Side-chain replacements in an antibody Fv modelled against emfourin

The starting design is an antibody Fv modelled on emfourin, a protealysin inhibitor from Microbacterium agarici. All structures and binding effects described here are computed, not measured.

Target: MTPEHSVPLEQDSSPRSIVVERSGGVAGVRRSWRAELDERPEGARLRTLIETVDWARGLRVGEAGADGFRYRIRCLTSSQTCVLEAQLAESELTTTWRELIERVRESDSA

Starting design: VH: QVQLQQSGPELEKPGASVKISCKASGYTSTSVIFNWVKQSHGKSLEWIGLIFIKNGQTSYNQKFRGKATLTVDKSSSTAYMDLLSLTSEDSAVYFCARSPFFSLNFEYWGSGTPVTVSS VL: DIELTQSPAIMSASPGEKVTMTCSASSSVSNIHWYQQKSGTSPKRWIYDTSKLASGVPGRFSGSGSGNSYSLTISSVEAEDDATYYCQQVFNLLATFGSGTKVEIK

Computed backbone of the complex, before any changes:
């Protein structure tokens, strides 16, 4: 008996996780949240948002107010290679960026 | 296996436009990115841009903005590239390549579409 | 804009020799992918994520590096390795290819 033909055995080269780092604000505290991009429904929702936000044009760092937060959002492969990164001041966040950030925070804090 | 079938060779005059295609078949993921690559005779590879099959989002090499326009037909898993205002410098082989979700390691490559622009 | 410089541009090797080629980035990158292209054919993915061999790639091939310096090594070259090897970096949906290293087997 031989095994069925399997899908190609290529290594996981796609994003596996997303990390949100927040810095700045009045206290200057850095926080970090991580979510997995697995096959569960929340992982699918995260992947949809990741495909919606503008990574190619989102690398501008605007001037935040003295009390404003700054965000660094990264997508990592299984080997922890960063393949997508945005650095955004709070004032630069679109609705979709805010939703992505918030879902990552919620997934980590559960 | 995944295969990328590209449209056939093109012979055009300066000033013309051309549209070439790349159709994917075989097992595919739902998050597929088509990439386009230029290779002039005897020269290295130049990345032109990419397009997401799912939503049509694009990213371009700045050098090719205004020269290349990428589109996709989701229902047929086919990507298209329009090359505008052809000059002899656009004569090259144009490859499509497929990468998985946001990863641009190009897993699968088409056979290439030669484009010749004769002056 | 990140530029990738491959070295050497052309090299000759005899079967059994160890071959090493380099890919230098103008600024630090997270990873490098490598493609093999034989004359008259399409490129093939060869090494991805710096060191992972694509399916079907012989074990004599290896990749390594970090930051702005990466390499592809063939531990004992064979006639079928006669090809051009391109490095590539990808970041934020933008890709760049190196200029290529042509390996000629005597």
């Amino acid at each position: 008996m031989t095994p069925e033909h399997s899908v190609p055995l290529e290594q996981d080269s796609s994003p596996r996780s997303i990390v949100v780092e927040r810095s700045g604000g009045v206290a200057g505290v850095r926080r970090s949240w991580r979510a997995e991009l697995d096959e569960r429904p929340e992982g699918a929702r995260l992947r949809t948002l990741i495909e919606t936000v503008d990574w190619a044009r989102g690398l501008r760092v605007g001037e935040a107010g003295a009390d404003g937060f700054r965000y660094r959002i990264r997508c990592l492969t299984s080997s922890q290679t960063c393949v997508l990164e945005a650095q955004l001041a709070e004032s630069e966040l679109t609705t979709t960026w805010r939703e992505l950030i918030e879902r990552v925070r919620e997934s980590d804090s559960a | 296996q995944v295969q990328l079938q590209q449209s056939g060779p093109e012979l055009e005059k300066p000033g013309a436009s051309v549209k070439i295609s790349c159709k994917a078949s075989g097992y595919t993921s739902t998050s597929v990115i088509f990439n386009w690559v230029k290779q002039s005779h005897g020269k290295s590879l130049e990345w032109i841009g990419l397009i997401f099959i799912k939503n049509g989002q694009t990213s371009y090499n700045q050098k090719f903005r205004g020269k290349a326009t990428l589109t996709v037909d989701k229902s047929s898993s086919t990507a298209y590239m329009d090359l505008l205002s052809l000059t002899s410098e656009d004569s090259a082989v144009y490859f499509c390549a497929r990468s998985p979700f946001f990863s641009l390691n190009f897993e699968y490559w088409g056979s290439g579409t030669p484009v010749t622009v004769s002056s | 804009d990140i530029e990738l410089t491959q070295s050497p541009a052309i090299m000759s090797a005899s079967p059994g020799e160890k071959v090493t080629m380099t890919c230098s980035a103008s600024s630090s990158v997270s990873n490098i992918h490598w493609y093999q292209q034989k004359s008259g054919t399409s490129p093939k993915r060869w090494i991805y994520d710096t060191s992972k061999l694509a399916s079907g790639v012989p074990g004599r091939f290896s990749g390594s590096g970090s930051g702005n310096s990466y390499s592809l090594t063939i531990s004992s070259v064979e006639a079928e390795d006669d090809a051009t090897y391109y490095c590539q970096q990808v970041f934020n949906l933008l890709a760049t290819f190196g200029s290529g290293t042509k390996v000629e087997i005597k």

Numbering is sequential along each chain. VH Ser31, Phe52, Lys54 and Asn55 gather around the target's helical Glu51, while VH Phe101 and Phe102 in CDR-H3 lie against target Ile50. VL CDR-L3 meets the target strand spanning Val83 to Glu85 and the loop carrying Trp55.

1. The first candidate combines VH Phe52→Met, Lys54→Arg and Phe102→Leu. Originally, Phe52 rests on target Glu51, Lys54 forms a salt bridge with it, and Phe102 contacts target Pro15, Ile50 and Leu84. The predicted complex is about as tight as the starting one, which is retained. In a shifted pose, Arg54 keeps the bridge and adds packing, Met52 only grazes Glu51, and Leu102 loses Ile50. VL Asn92 also stops packing on target Trp55. Gains and losses may cancel.

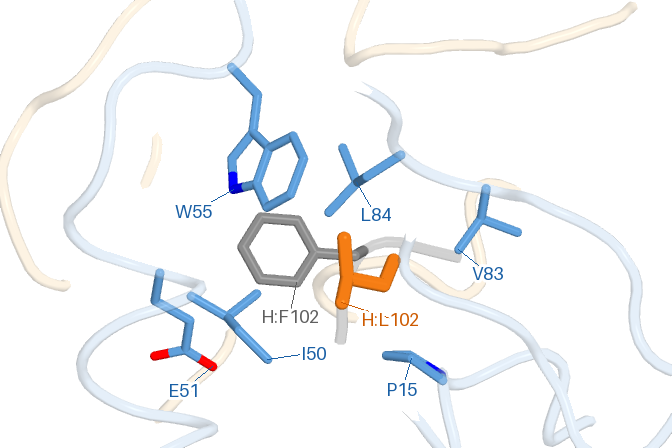
VH Phe102→Leu near target Pro15, Ile50 and Leu84, with the old side chain gray, the new one orange and target residues blue. Dashes in these pictures mark polar contacts in a single prediction; the discussion ignores those that don't recur across predictions.

2. VH Phe102→Ile is paired with VL Asn92→Val. Phe102 occupies the nonpolar patch just described, and Asn92 hydrogen-bonds to the backbone of target Trp55, Val83 and Glu85. Against the starting design, predicted binding is far weaker, and the pair is dropped. No reliable pose emerges. Valine cannot make side-chain hydrogen bonds and isoleucine lacks the broad ring, so either could be responsible.

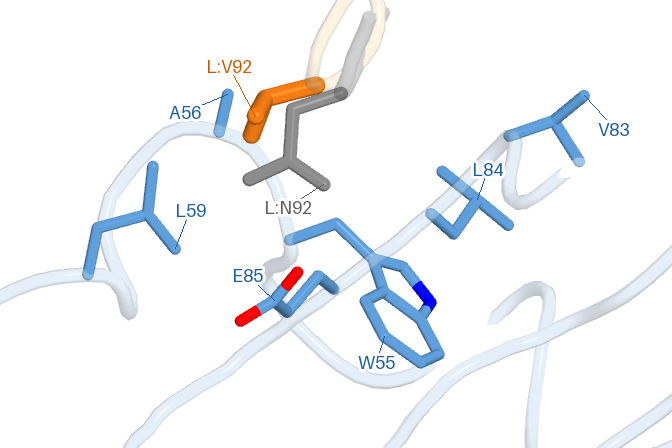
VL Asn92→Val laid onto the earlier pose, near target Trp55, Val83 and Glu85.

3. VH Phe52→Met is paired with VL Asn31→Tyr. Phe52 lies on target Glu51, while Asn31 in CDR-L1 just reaches target Thr81. The model rates this a better binder, and it becomes the best design so far. The pose shifts, with Met52 brushing Glu51 and Tyr31 brushing target Ser13 and Val83. Such light contacts do not explain the gain, and neither replacement is isolated.

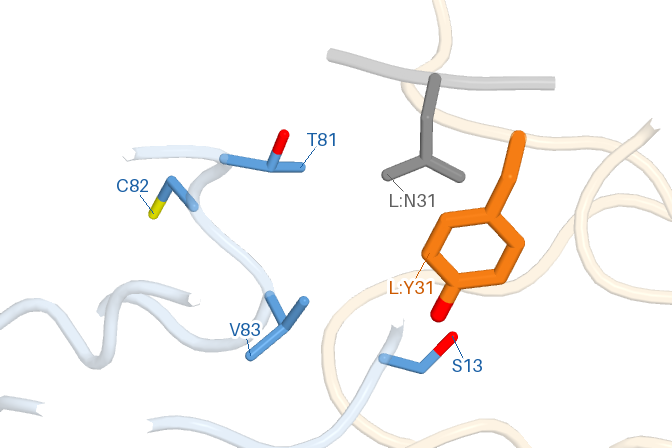
VL Asn31→Tyr near target Ser13, Thr81 and Val83.

4. VH Tyr27→Ala removes a CDR-H1 ring that has no persistent target contact. The complex is expected to be about as tight as with the best design so far, which stands. Alanine makes no lasting contact either, suggesting that the ring contributes little here.

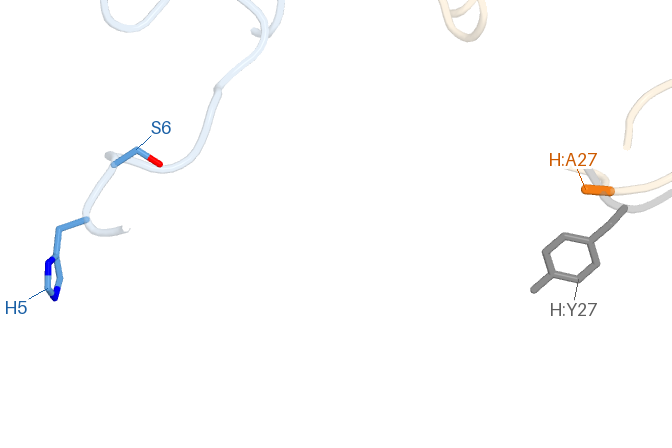
VH Tyr27→Ala near target His5 and Ser6.

5. VL Asn92→Ile replaces the amide that hydrogen-bonds to the backbone of target Trp55 and Glu85 and lies against Trp55 and Leu59. Compared with the best design so far, computed binding is weaker, and the replacement is discarded. Ile92 only skims target Val83 and Glu85. VH gains contacts elsewhere, but these apparently cannot make up for the lost hydrogen bonds, which a hydrocarbon side chain cannot supply.

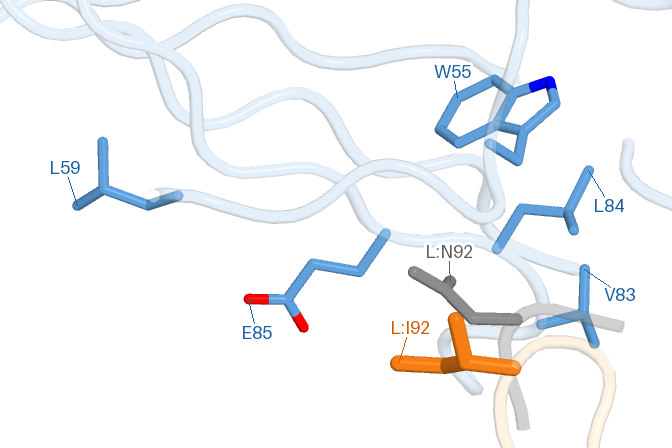
VL Asn92→Ile near target Trp55, Val83 and Glu85.

6. VL Asn92→Arg puts a long, charged side chain in place of the same link between target Trp55 and Glu85. The prediction is a much poorer binder, and the candidate is set aside. No dependable pose is found. Arginine can donate hydrogen bonds, so together with the valine and isoleucine results this suggests that the site needs asparagine's short reach as well as its polarity.

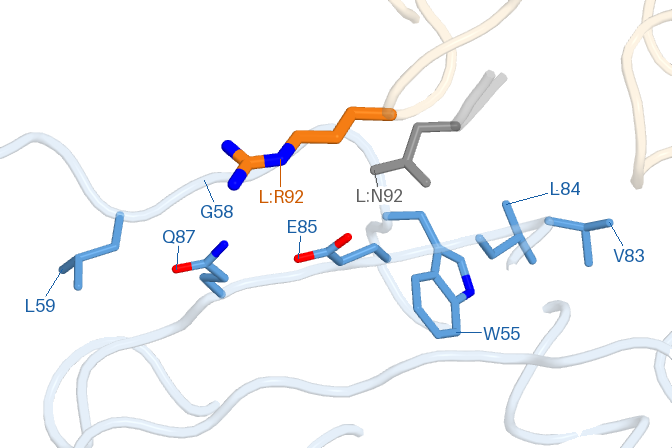
VL Asn92→Arg near target Trp55, Leu59 and Glu85.

7. This candidate carries VH Tyr108→His, VL Phe91→Met and VL Leu93→Phe. Tyr108 has no lasting target contact, Phe91 covers target Cys82, Val83 and Glu85, and Leu93 grazes target Trp55. The modelled complex is looser than with the best design so far, which is kept. His108 stays clear of the target, and Met91 leaves the strand, only brushing target Leu59. Phe93 packs on target Trp55 and Leu84, but VL Asn92 loses its hydrogen bond and packing with Trp55. Lost strand coverage and a disturbed Asn92 are both plausible causes.

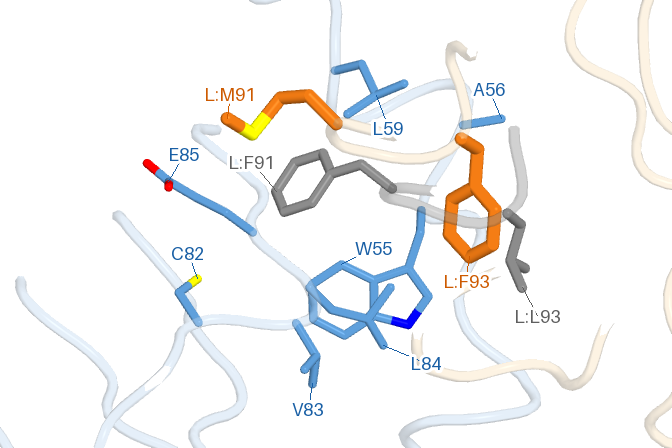
VL Phe91→Met and Leu93→Phe near target Trp55, Cys82, Leu84 and Glu85.

8. VL Ser30→Asn lengthens a CDR-L1 residue that lightly touches target Thr81 and Cys82. Relative to the best design so far, predicted binding is equivalent, and serine stays. Asn30 packs on Thr81 and hydrogen-bonds to the Cys82 backbone. The new bond may merely replace one with water.

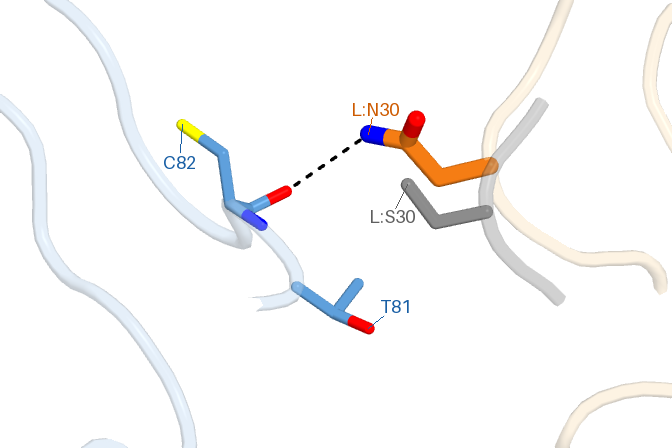
VL Ser30→Asn near target Thr81 and Cys82.

9. VH Ser31→Tyr, VH Phe101→Asp and VL Asp49→Glu come together. Ser31 hydrogen-bonds to target Glu51 and Phe101 packs on it, while Asp49 hydrogen-bonds to target Ser13 close to the like-charged Asp12. The model marks this as a far worse binder, and it is not kept. No pose can be assigned with confidence. Asp101 could repel Glu51 and Tyr31 could crowd it, but the three effects cannot be separated.

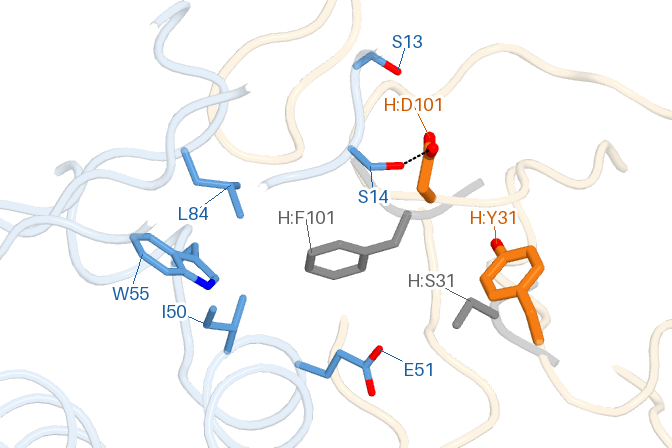
VH Phe101→Asp and Ser31→Tyr near target Ile50, Glu51 and Trp55.

10. VH Gln57→Met accompanies VL Asp49→Leu. Gln57 hydrogen-bonds to the backbone of target Val53, and Asp49 bonds to target Ser13 beside Asp12. The complex is predicted to be essentially as tight as with the best design so far, which remains in place. The pose shifts, Met57 loses steady contact, and Leu49 packs on Ser13. Relief of charge repulsion and extra packing by VH Phe101 and Phe102 may offset the lost hydrogen bonds.

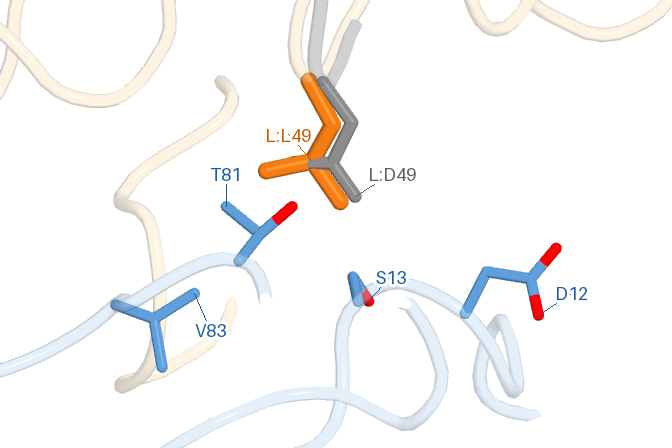
VL Asp49→Leu near target Asp12 and Ser13, with the old binder laid onto the new pose.

11. VH Phe102→Leu is combined with VL Leu93→Phe. Phe102 contacts target Pro15, Ile50 and Leu84, and Leu93 just reaches target Trp55. Against the best design so far, expected binding is weaker, and both are dropped. Leu102 loses Ile50. Phe93 spreads over target Trp55, Ala56 and Leu84, while VL Asn92 loses its packing on Trp55. Phe93 also features in candidate 7, whereas Leu102 is tolerated in candidate 1, so the larger ring is suspect, though never tested alone.

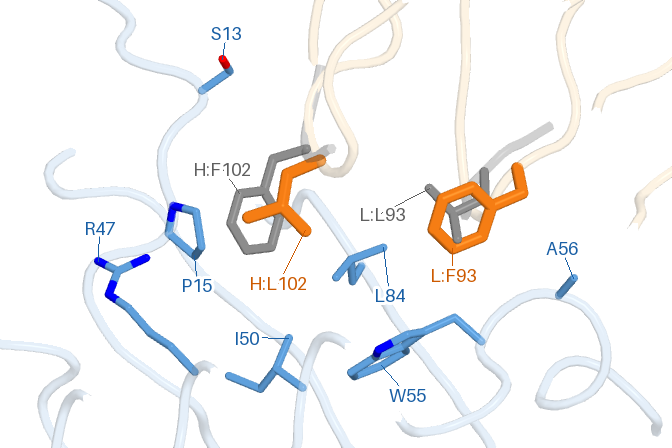
VH Phe102→Leu and VL Leu93→Phe near target Pro15, Ile50, Trp55 and Leu84.

12. Three VH replacements are made: Lys54→Arg, Pro100→His and Ser103→Thr. Lys54 pairs with target Glu51, Pro100 has no stable target contact, and Ser103 grazes target Ser13. The computed result is a better binder, now the best design so far. Arg54 adds packing to its salt bridge, His100 meets target Pro8, and Thr103 meets Pro8 and Gln11. VH Phe102 gains a backbone hydrogen bond to target Ser14 and packing on Arg47, while Phe101 takes over its contact with Leu84. A closer fit of CDR-H3 to the target's N-terminal loop may underlie the joint gain.

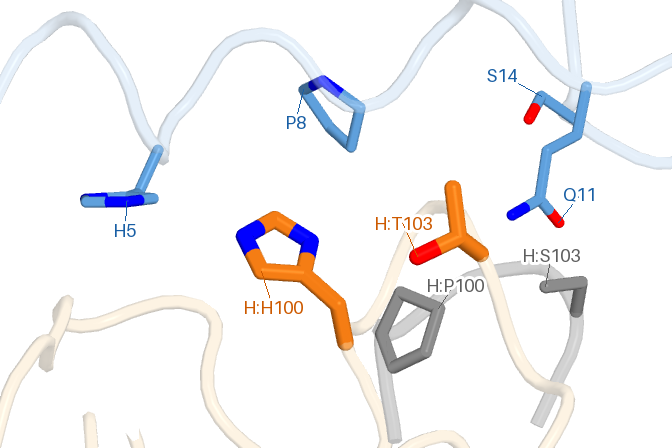
VH Ser103→Thr and Pro100→His near target Pro8, Gln11 and Ser14, with the old binder laid onto the new pose.

13. VH Thr58→Val swaps a hydroxyl for a methyl at a CDR-H2 position without steady target contact. The modelled complex is about as tight as with the best design so far, and threonine is retained. Valine also stays off the target, which probably explains the indifference.

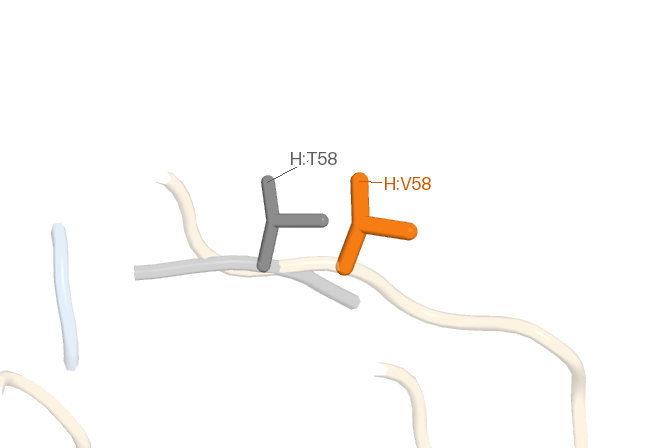
VH Thr58→Val, with no target residue close enough to be drawn.

14. VH Tyr27→Leu and Ser59→Lys join VL Tyr31→Phe. Tyr27 has no persistent target contact and Ser59 brushes target Ala56. Tyr31 now packs on target Asp12, Ser13, Thr77 and Thr81, and hydrogen-bonds to Thr77, Ser79 and the Asp12 backbone. Compared with the best design so far, predicted binding is equivalent, so none is adopted. Leu27 stays off the target, Lys59 forms a salt bridge with target Asp54, and Phe31 keeps much of the packing without the hydrogen bonds. The bridge may compensate, or the hydroxyl may matter little.

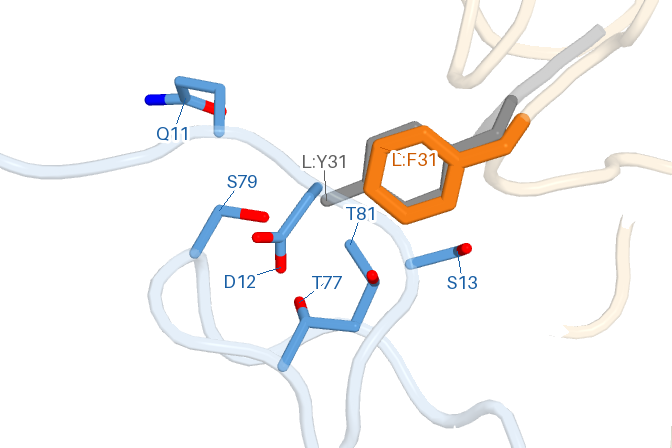
VL Tyr31→Phe near target Asp12, Ser13, Thr77 and Ser79.

15. VL Ser30→Lys replaces a small residue now resting on target Thr81. The model judges this a better binder, making it the best design so far. Lys30 also rests on Thr81, with no salt bridge, and VL Tyr31 loses its hydrogen bonds to target Thr77 and Ser79. The contacts do not account for the gain. Longer-range attraction to the acidic target is one possibility, consistent with the neutral result for uncharged asparagine.

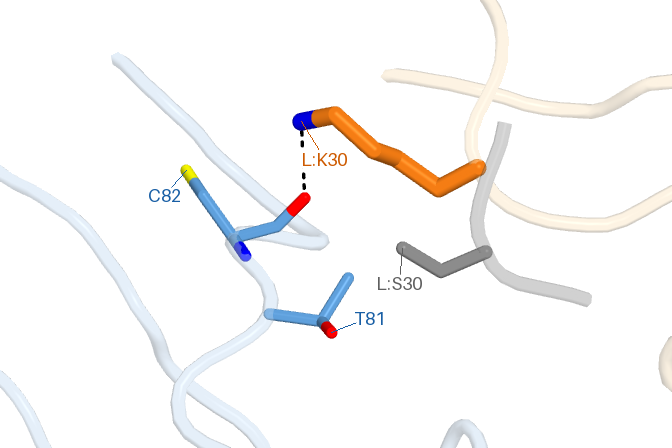
VL Ser30→Lys near target Thr81 and Cys82.

16. VH Ile53→Pro, His100→Gly and Thr103→Ser are combined. Ile53 has no lasting target contact, His100 grazes target Ser6, and Thr103 packs on target Gln11. The predicted complex is far looser than with the best design so far, and the candidate is rejected. Pro53 and Gly100 make no steady contact, and Ser103 only brushes target Ser13. VH Asn105 and VL Tyr48 also lose Gln11, and VH Gln57 loses its bond to target Val53. Proline may distort CDR-H2 and glycine may loosen CDR-H3, but no single cause is established.

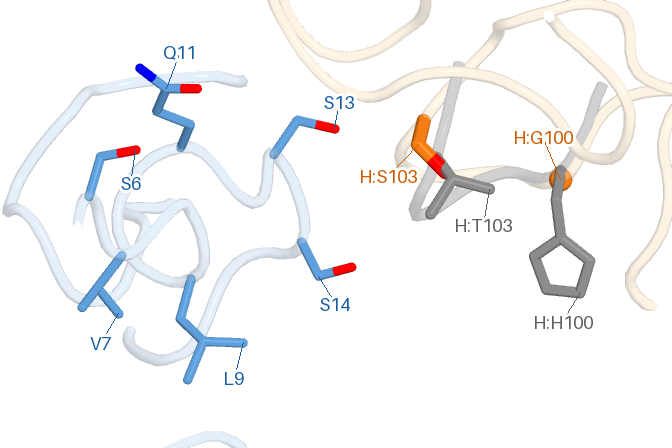
VH Thr103→Ser and His100→Gly near target Ser6, Gln11 and Ser13.

The best design overall is candidate 15, which has a confidently modelled interface and is predicted to bind far better than the start. It carries VH Phe52→Met, Lys54→Arg, Pro100→His and Ser103→Thr, with VL Ser30→Lys and Asn31→Tyr.

Final design: VH: QVQLQQSGPELEKPGASVKISCKASGYTSTSVIFNWVKQSHGKSLEWIGLIMIRNGQTSYNQKFRGKATLTVDKSSSTAYMDLLSLTSEDSAVYFCARSHFFTLNFEYWGSGTPVTVSS VL: DIELTQSPAIMSASPGEKVTMTCSASSSVKYIHWYQQKSGTSPKRWIYDTSKLASGVPGRFSGSGSGNSYSLTISSVEAEDDATYYCQQVFNLLATFGSGTKVEIK

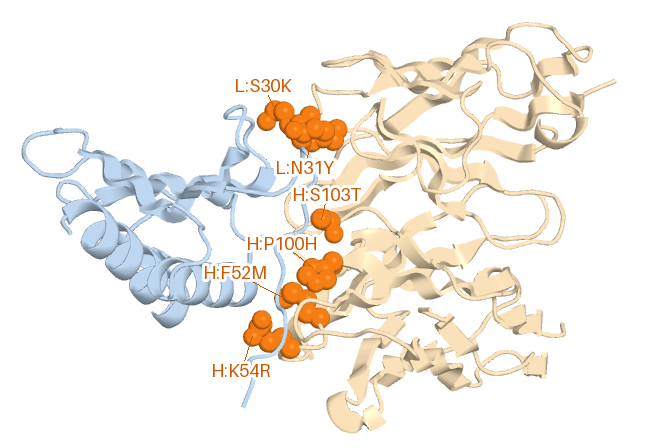
The whole final complex, with the target pale blue, the binder pale orange and side chains that differ from the start as orange spheres.

The predictions favor a binder that keeps a compact amide at VL Asn92, bonded to the backbone of target Trp55 and Glu85, flanked by aromatic Phe91 on the strand and the smaller Leu93. The rings of VH Phe101 and Phe102 cover the patch around target Ile50, while VH Ser31 and a positive residue at VH 54 engage target Glu51. Along the target's Gln11 to Ser13 loop, the favored design places VH Thr103, VH Asn105 and an aromatic residue at VL 31, with VL Lys30 nearby on target Thr81. The clearest things to avoid are nonpolar or long charged replacements of VL Asn92. Combined replacements argue more tentatively against a ring at VL 93, an acid at VH 101, and proline at VH 53 together with smaller residues at VH 100 and 103.